# A nanobody against a Streptococcus uberis thioredoxin family protein

The target was a thioredoxin family protein from Streptococcus uberis, possibly one domain of it. The site spanned a helix, nearby strands and adjoining loops. All structures and changes in binding came from computation, not measurement.

Target sequence: MTQKKIKELISQNNNNIIYIGRRSCPYCQQFITTLEPSILKTQAKIYYLNTEEKDKELFDFADKYQIKEIPQLLVFRENEIVEKYDRSTNQEGLIDFLKKYN

Starting nanobody: QVQLVESGGGLVQAGGSLTLSCVASGRTVSDFTMGWFRQAPGKEREFVAAILVLSGITNYADSVKGRFTISRDDAKNTVYLQMNSLKPEETAVYYCAAQDADSLFGGVNGFDYWGQGTQVTVSS

Predicted structure:
């Protein structure tokens, strides 16, 4: 996803759920095995910010929102983080989170 | 940017088997959640199967579990649907679809790219 697209998405006055991660990250690989089936079950719309290619715009975004580790599942509205998913919950907690913001 | 072409449809007797193919061009199938949908006359298009872009996990509609298998061959840039033990009610146009990795959504509205479809007719 381009920086132009993510700036458009996070500025909207509706909730947008964004997954932040990369395929080369072991914690991300583990998290996706729960995340993607939960998306299918809830039919939630989630956008993917791929962090594989690190550029200045990605670093500026991460600094602005104090994103220091991945994976992250965040809800944005009007350029603010509304909620961060608590990865210490189980799949039912993830499904509840997705339904709340779907 | 991605074009999808289905093939392998045709007439088959109930209880028979058929393999559908979906060849992609312009982009690699591994960039997408790939899916199969079907639409019977007078009905809405329904989900059949998907293979998920990030995990590679497969998911199936309850009505086809155990009989249908989705698979992907990245070297041929092709997605397959193996259909076994076919039933007359599975007569439909079958569509291959792709959902860009920018969006992780499993419903019909989340798929951005569609093939033209291939007819499957199951006779009793």
């Amino acid at each position: 996803m381009t920086q132009k697209k993510i700036k458009e998405l996070i500025s909207q006055n509706n909730n947008n759920i964004i997954y932040i991660g990369r395929r080369s990250c072991p914690y991300c690989q583990q998290f996706i095995t729960t995340l993607e089936p939960s998306i299918l079950k809830t039919q939630a719309k989630i956008y993917y910010l791929n962090t594989e290619e690190k550029d200045k715009e990605l670093f500026d975004f991460a600094d602005k929102y104090q994103i220091k580790e991945i994976p992250q599942l965040l809800v944005f509205r009007e350029n603010e983080i509304v909620e961060k998913y608590d990865r210490s919950t189980n799949q039912e907690g993830l499904i509840d989170f997705l339904k709340k913001y779907n | 940017q991605v074009q999808l072409v289905e093939s392998g449809g045709g007439l088959v007797q109930a209880g028979g088997s058929l393999t559908l193919s979906c060849v992609a061009s312009g982009r690699t199938v591994s960039d997408f959640t790939m899916g199969w949908f079907r639409q019977a006359p007078g009905k809405e298009r329904e989900f059949v199967a998907a293979i998920l872009v990030l995990s590679g996990i497969t998911n199936y509609a309850d009505s086809v579990k155990g009989r249908f298998t989705i698979s992907r061959d990245d070297a041929k840039n092709t997605v397959y649907l193996q259909m076994n033990s076919l039933k007359p009610e599975e007569t439909a146009v079958y569509y291959c679809a792709a959902q860009d990795a920018d969006s992780l959504f499993g419903g019909v509205n989340g798929f951005d790219y569609w093939g033209q479809g291939t007819q499957v007719t199951v006779s009793s």

Numbering ran sequentially along each chain, not by an antibody scheme. Every mutation was in the nanobody, and each mutant was built from and compared with the incumbent, the best design so far.

## CDR2 and the target helix

Changing leucine 54 to isoleucine and aspartate 102 to serine weakened predicted binding. Leu54 had nestled against target Tyr19, Arg23, Ile32, Glu36 and Tyr48, while Asp102 in CDR3 had hydrogen-bonded to target Met1 and Tyr48. The mutant could not be placed reliably, and either mutation could have been responsible.

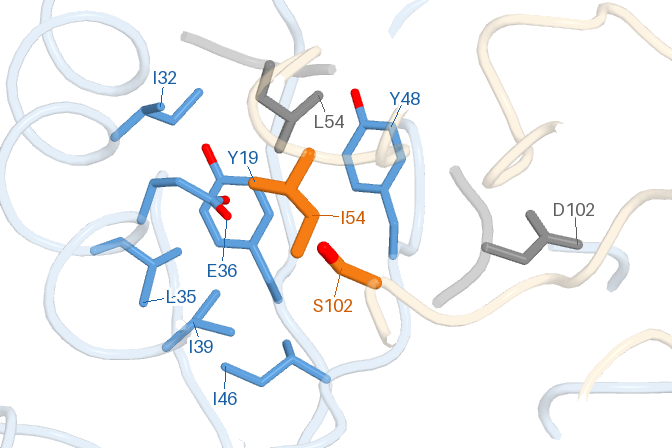
Leucine 54 to isoleucine and aspartate 102 to serine, with old side chains gray, new ones orange and target residues, including Tyr19, Glu36 and Tyr48, blue. In every panel, a dashed line is a polar contact in that particular model; some don't hold up in repeat predictions, and the text doesn't count them.

Serine 55 to asparagine gave a far poorer predicted binder. Ser55 had hydrogen-bonded to target Glu36 through both backbone and side chain. No dependable binding mode emerged, perhaps because the bulkier amide could not reproduce that close fit.

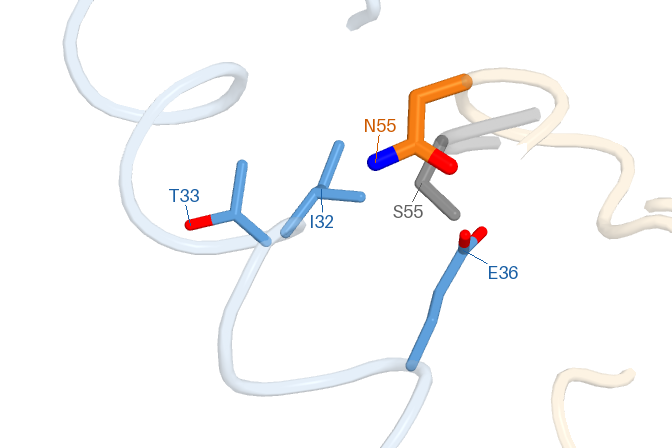
Serine 55 to asparagine, near target Ile32, Thr33 and Glu36.

For isoleucine 57 to phenylalanine with phenylalanine 105 to asparagine, the predicted effect was negative. Phe57 kept target Thr33 but lost Pro37. Asn105 only grazed target Lys45, where the ring had rested, and binder Leu104 lost target Tyr48. Looser packing in both loops was a plausible cause.

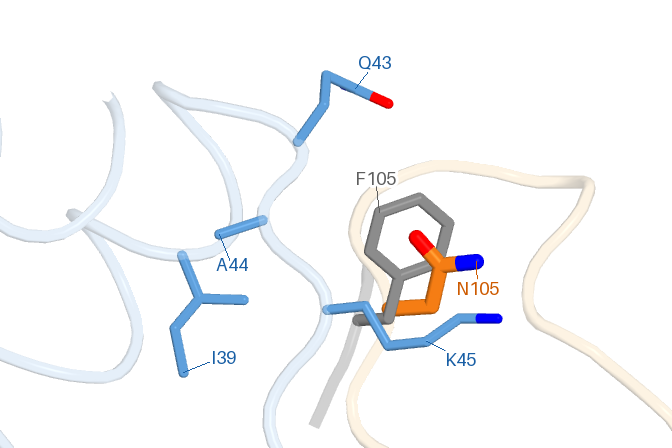
Phenylalanine 105 to asparagine, near target Ile39, Gln43 and Lys45.

Leucine 54 to aspartate with glycine 106 to phenylalanine was predicted to destabilize the complex severely. The model settled on no clear arrangement. Aspartate may have been repelled by target Glu36, or a ring may have been too large where Gly106 had skimmed target Ile39 and Leu40.

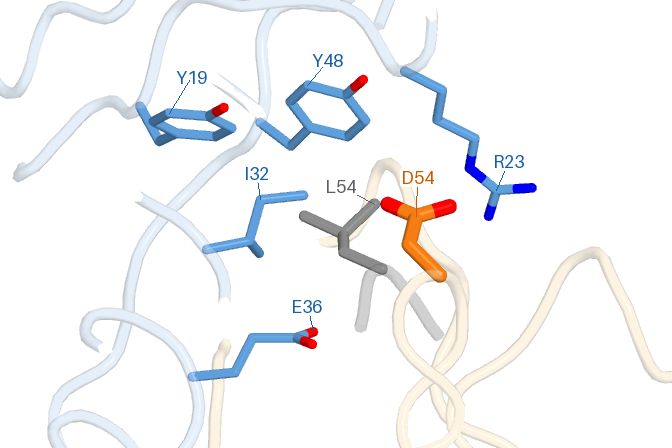
Leucine 54 to aspartate, overlaid on the earlier pose near target Tyr19, Glu36 and Tyr48.

## Aliphatic side chains of CDR2 and CDR3

Predicted binding was much weaker after isoleucine 57 to valine and leucine 104 to lysine. Leu104 had lain against target Ile39, Ile46 and Tyr48, its backbone paired with Ile46. The mutant's position was uncertain. A charge in that nonpolar patch seemed costly, though valine may also have lost Ile57's reach to target Thr33 and Pro37.

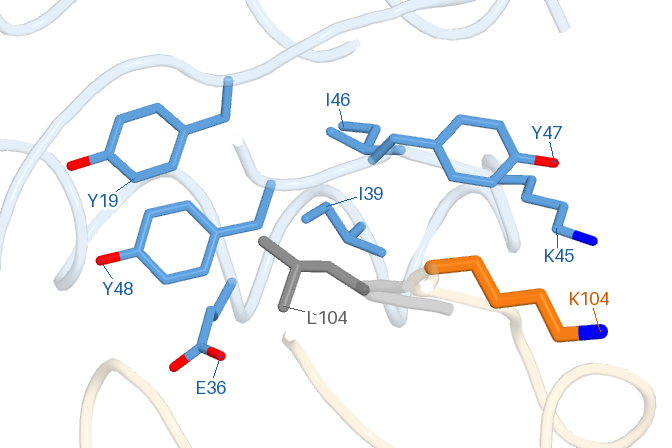
Leucine 104 to lysine, overlaid on the earlier pose near target Ile39, Ile46 and Tyr48.

Valine 53 to glycine was predicted to weaken binding greatly. Val53 had bonded to target Arg23 through its backbone, which glycine shares, yet no convincing complex formed. Added flexibility may have unsettled CDR2.

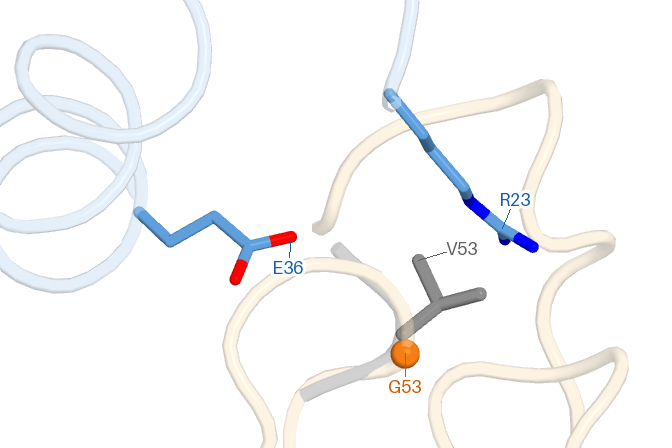
Valine 53 to glycine, near target Arg23 and Glu36.

Leucine 52 to valine had a strongly negative predicted effect. Leu52 had leaned on target Glu36 and Leu40. The mutant lacked a reliable placement, possibly because valine was too short to reach the helix.

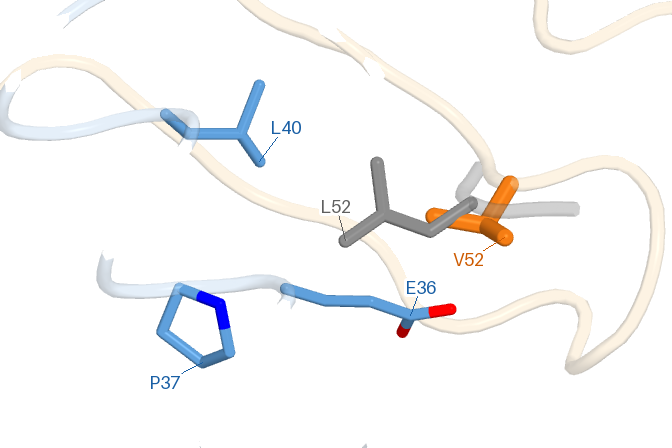
Leucine 52 to valine, near target Glu36, Pro37 and Leu40.

Leucine 104 to glutamate made a poorer predicted binder. Its orientation was unresolved, but this lone mutation suggested that the patch around target Ile39 and Ile46 disfavored a carboxylate, which is costly to strip of water.

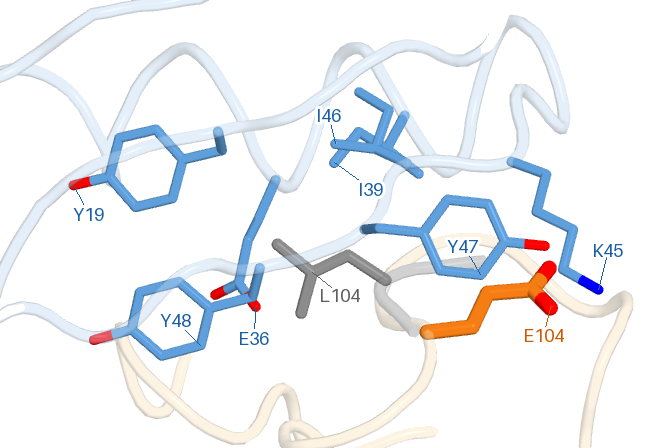
Leucine 104 to glutamate, overlaid on the earlier pose near target Ile39, Ile46 and Tyr48.

## CDR3 and the surrounding loops

With phenylalanine 32 to tyrosine and asparagine 109 to aspartate, predicted binding was much stronger. Position 32 in CDR1 made no lasting contact before or after, whereas Asp109 formed a new salt bridge with target Lys45. Binder Ile57 and Leu104 also gained target Leu40 and Leu35, respectively, and the Phe105 backbone paired with target Ile46. The charge pair was an attractive explanation but was not tested alone. This mutant became the incumbent.

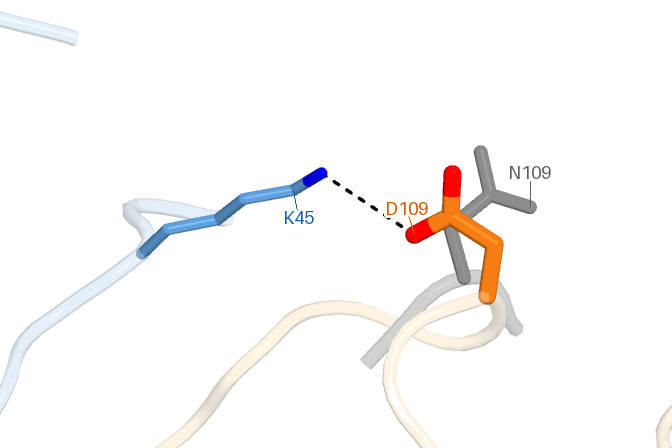
Asparagine 109 to aspartate, near target Lys45.

Asparagine 59 to tyrosine with phenylalanine 105 to methionine left predicted binding essentially unchanged. Tyr59 added target Lys41 to the existing Leu40 contact, while Met105 traded target Ile39, Gln43 and Ile46 for Lys45. The nanobody shifted, gaining contacts with the target helix and losing some with Arg23. These may have cancelled, and the incumbent stayed.

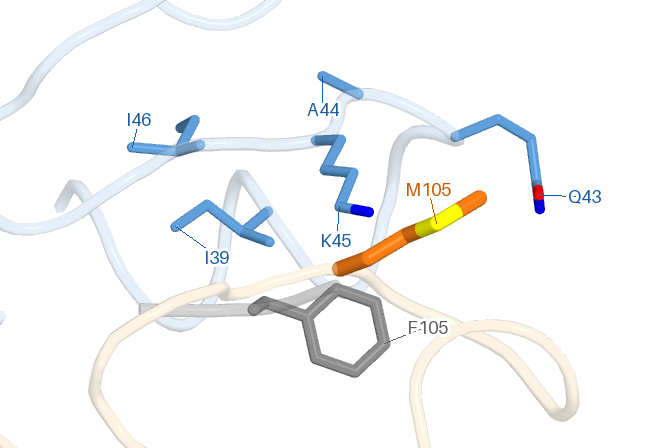
Phenylalanine 105 to methionine, near target Ile39, Gln43, Lys45 and Ile46.

Leucine 52 to methionine with serine 103 to leucine was predicted to stabilize the complex. Met52 kept target Glu36 and Leu40 and also reached Ile39. Leu103 packed against target Lys45 and Tyr47, where serine had made only glancing contact. The added nonpolar surface apparently outweighed the loss of binder Asp109's salt bridge, and both mutations were carried forward.

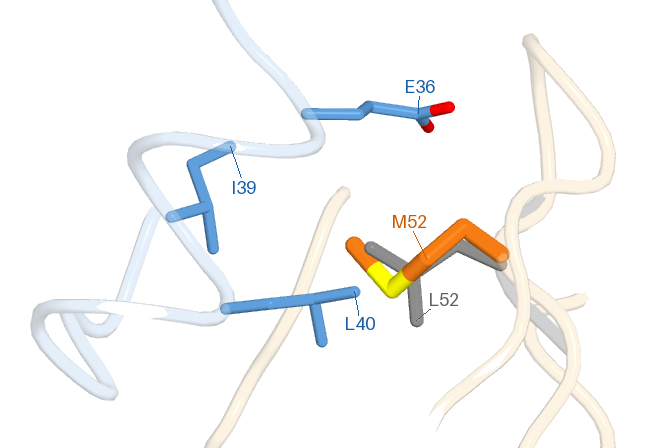
Leucine 52 to methionine, near target Glu36, Ile39 and Leu40.

Valine 29 to isoleucine with phenylalanine 105 to methionine weakened predicted binding. Neither residue at position 29 steadily touched the target. Met105 gave up target Ile39, Leu40, Gln43 and the Ile46 backbone bond for Lys45. That loss may have mattered more here, without Tyr59 to offset it, although Ile29 could have acted indirectly.

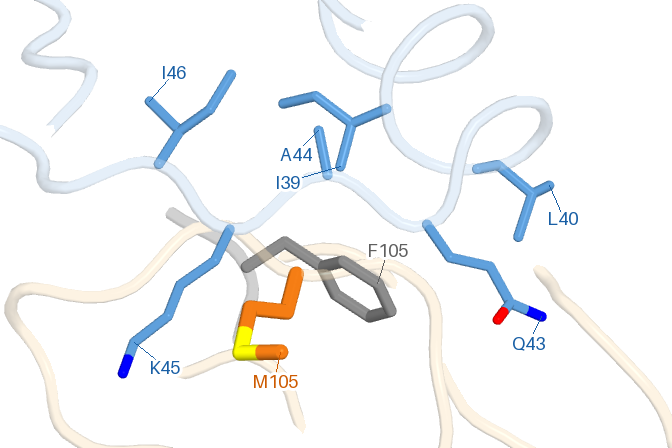
Phenylalanine 105 to methionine, near target Ile39, Leu40, Gln43 and Lys45.

Leucine 104 to glutamine produced a far poorer predicted binder. Leu104 had been surrounded by target Tyr19, Leu35, Ile39 and Ile46, and the mutant found no well-defined seat. Even an uncharged polar group seemed unsuited to this pocket.

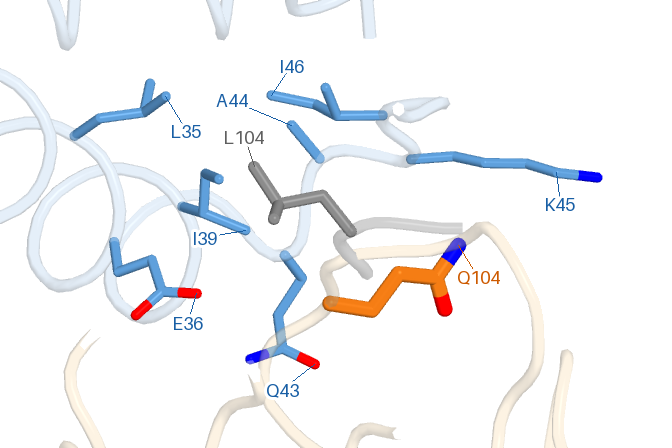
Leucine 104 to glutamine, overlaid on the earlier pose near target Leu35, Ile39 and Ile46.

The predicted effect of glutamine 99 to arginine was positive. Neither residue held a steady target contact. Binder Ser55 gained packing on target Ile32 and Glu36, while Leu104 lost target Tyr19 and Leu35, so the contacts offered no clear explanation. Arg99 joined the incumbent, whose model again showed the Asp109 salt bridge.

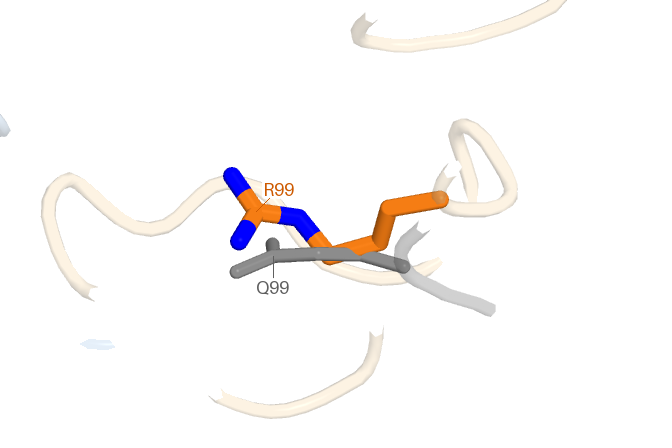
Glutamine 99 to arginine, with no target residue close enough to draw.

## The helix and strand faces

Leucine 54 to tyrosine with leucine 103 to phenylalanine left predicted binding far weaker. No trustworthy complex was modelled. Tyrosine may have crowded the space between target Tyr19, Ile32 and Tyr48, though a ring could also have fitted badly against target Lys45 and Tyr47.

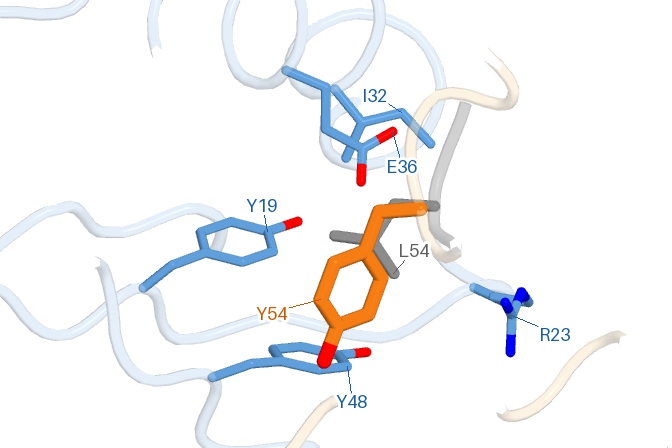
Leucine 54 to tyrosine, overlaid on the earlier pose near target Tyr19, Ile32 and Tyr48.

Leucine 54 to isoleucine, this time alone, was predicted to weaken binding sharply. Ile54 kept target Ile32 and Tyr48 but lost Tyr19 and Glu36, including the backbone hydrogen bond. Binder Asp109's salt bridge also disappeared. Because these residues are isomers, the site appeared to select for shape, with branching beside the backbone fitting poorly.

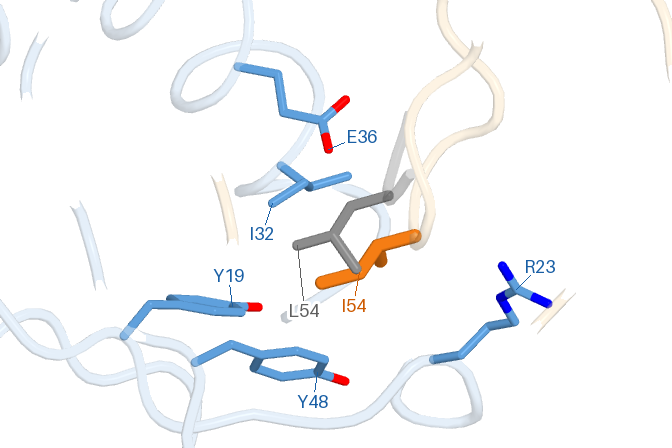
Leucine 54 to isoleucine, near target Tyr19, Ile32, Glu36 and Tyr48.

Aspartate 31 to serine with valine 53 to glycine had a large negative predicted effect. Asp31 had formed a salt bridge with target Arg23, which serine cannot make, and the mutant's placement was doubtful. Gly53 had already been very costly alone, so Ser31's share was unknown.

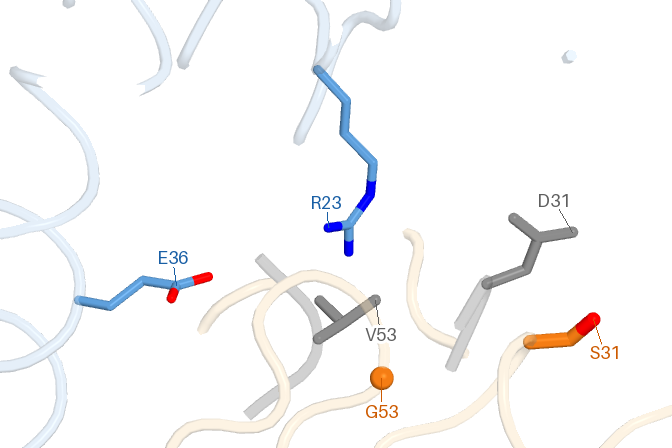
Valine 53 to glycine and aspartate 31 to serine, near target Arg23 and Glu36.

Leucine 104 to valine with glycine 107 to leucine was predicted to destabilize the complex greatly. No binding mode stood out. Valine may have underfilled the pocket at target Ile39, Ile46 and Tyr48, or leucine may have distorted the loop where Gly107's backbone had bonded to target Gln43.

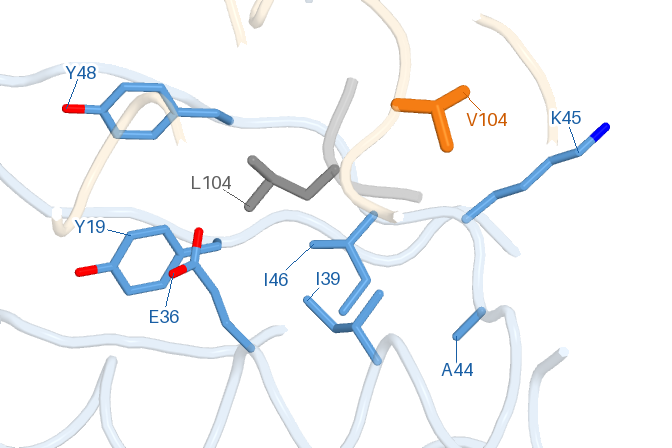
Leucine 104 to valine, near target Ile39, Ile46 and Tyr48.

Leucine 103 to valine with phenylalanine 105 to glutamine gave a poorer predicted binder. Val103 retained target Lys45 and Tyr47, but Gln105 lost target Gln43. Binder Gly107's hydrogen bond vanished, as did the salt bridges from binder Asp102 and Asp109 to target Lys5 and Lys45, suggesting a general loosening of CDR3.

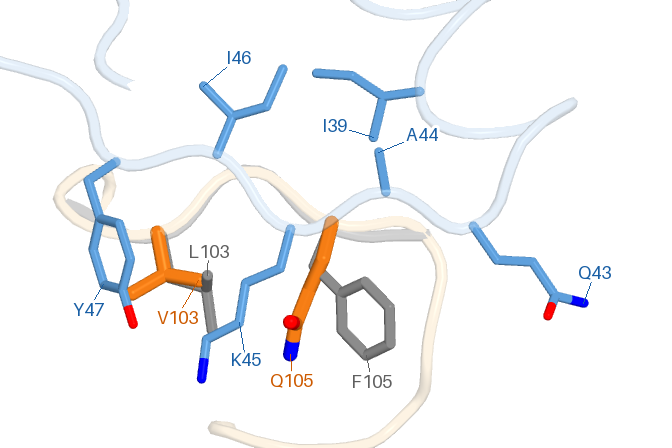
Leucine 103 to valine and phenylalanine 105 to glutamine, near target Gln43, Lys45 and Tyr47.

## The whole interface

The best design carried Tyr32, Met52, Arg99, Leu103 and Asp109. It was a far better predicted binder than the starting nanobody, with a confidently modelled interface.

Final nanobody: QVQLVESGGGLVQAGGSLTLSCVASGRTVSDYTMGWFRQAPGKEREFVAAIMVLSGITNYADSVKGRFTISRDDAKNTVYLQMNSLKPEETAVYYCAARDADLLFGGVDGFDYWGQGTQVTVSS

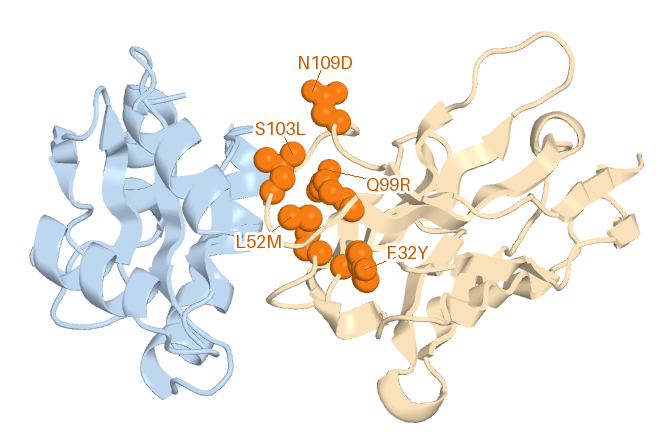
The final complex, with the target pale blue, the nanobody pale orange and side chains that differ from the start as orange spheres.

The predictions favored leucine at binder positions 54 and 104, filling neighboring nonpolar patches that shared target Tyr48. Along the helix, they favored a long nonpolar residue at binder position 52, valine over glycine at 53, and a small hydroxyl at 55 facing target Glu36.

Less certainly, since they were tested only in pairs, the preferred binder residues included Leu103 against target Tyr47, Phe105 beside target Gln43, and Asp31 and Asp109 opposite target Arg23 and Lys45. Backbone bonds from binder Asp102 and Leu104 to target Tyr48 and Ile46 held CDR3 along the strand, and Arg99 was favored without direct contact. The changes to avoid were polar or charged groups at 104, a different shape at 54, a shorter side chain at 52, glycine at 53 and asparagine at 55.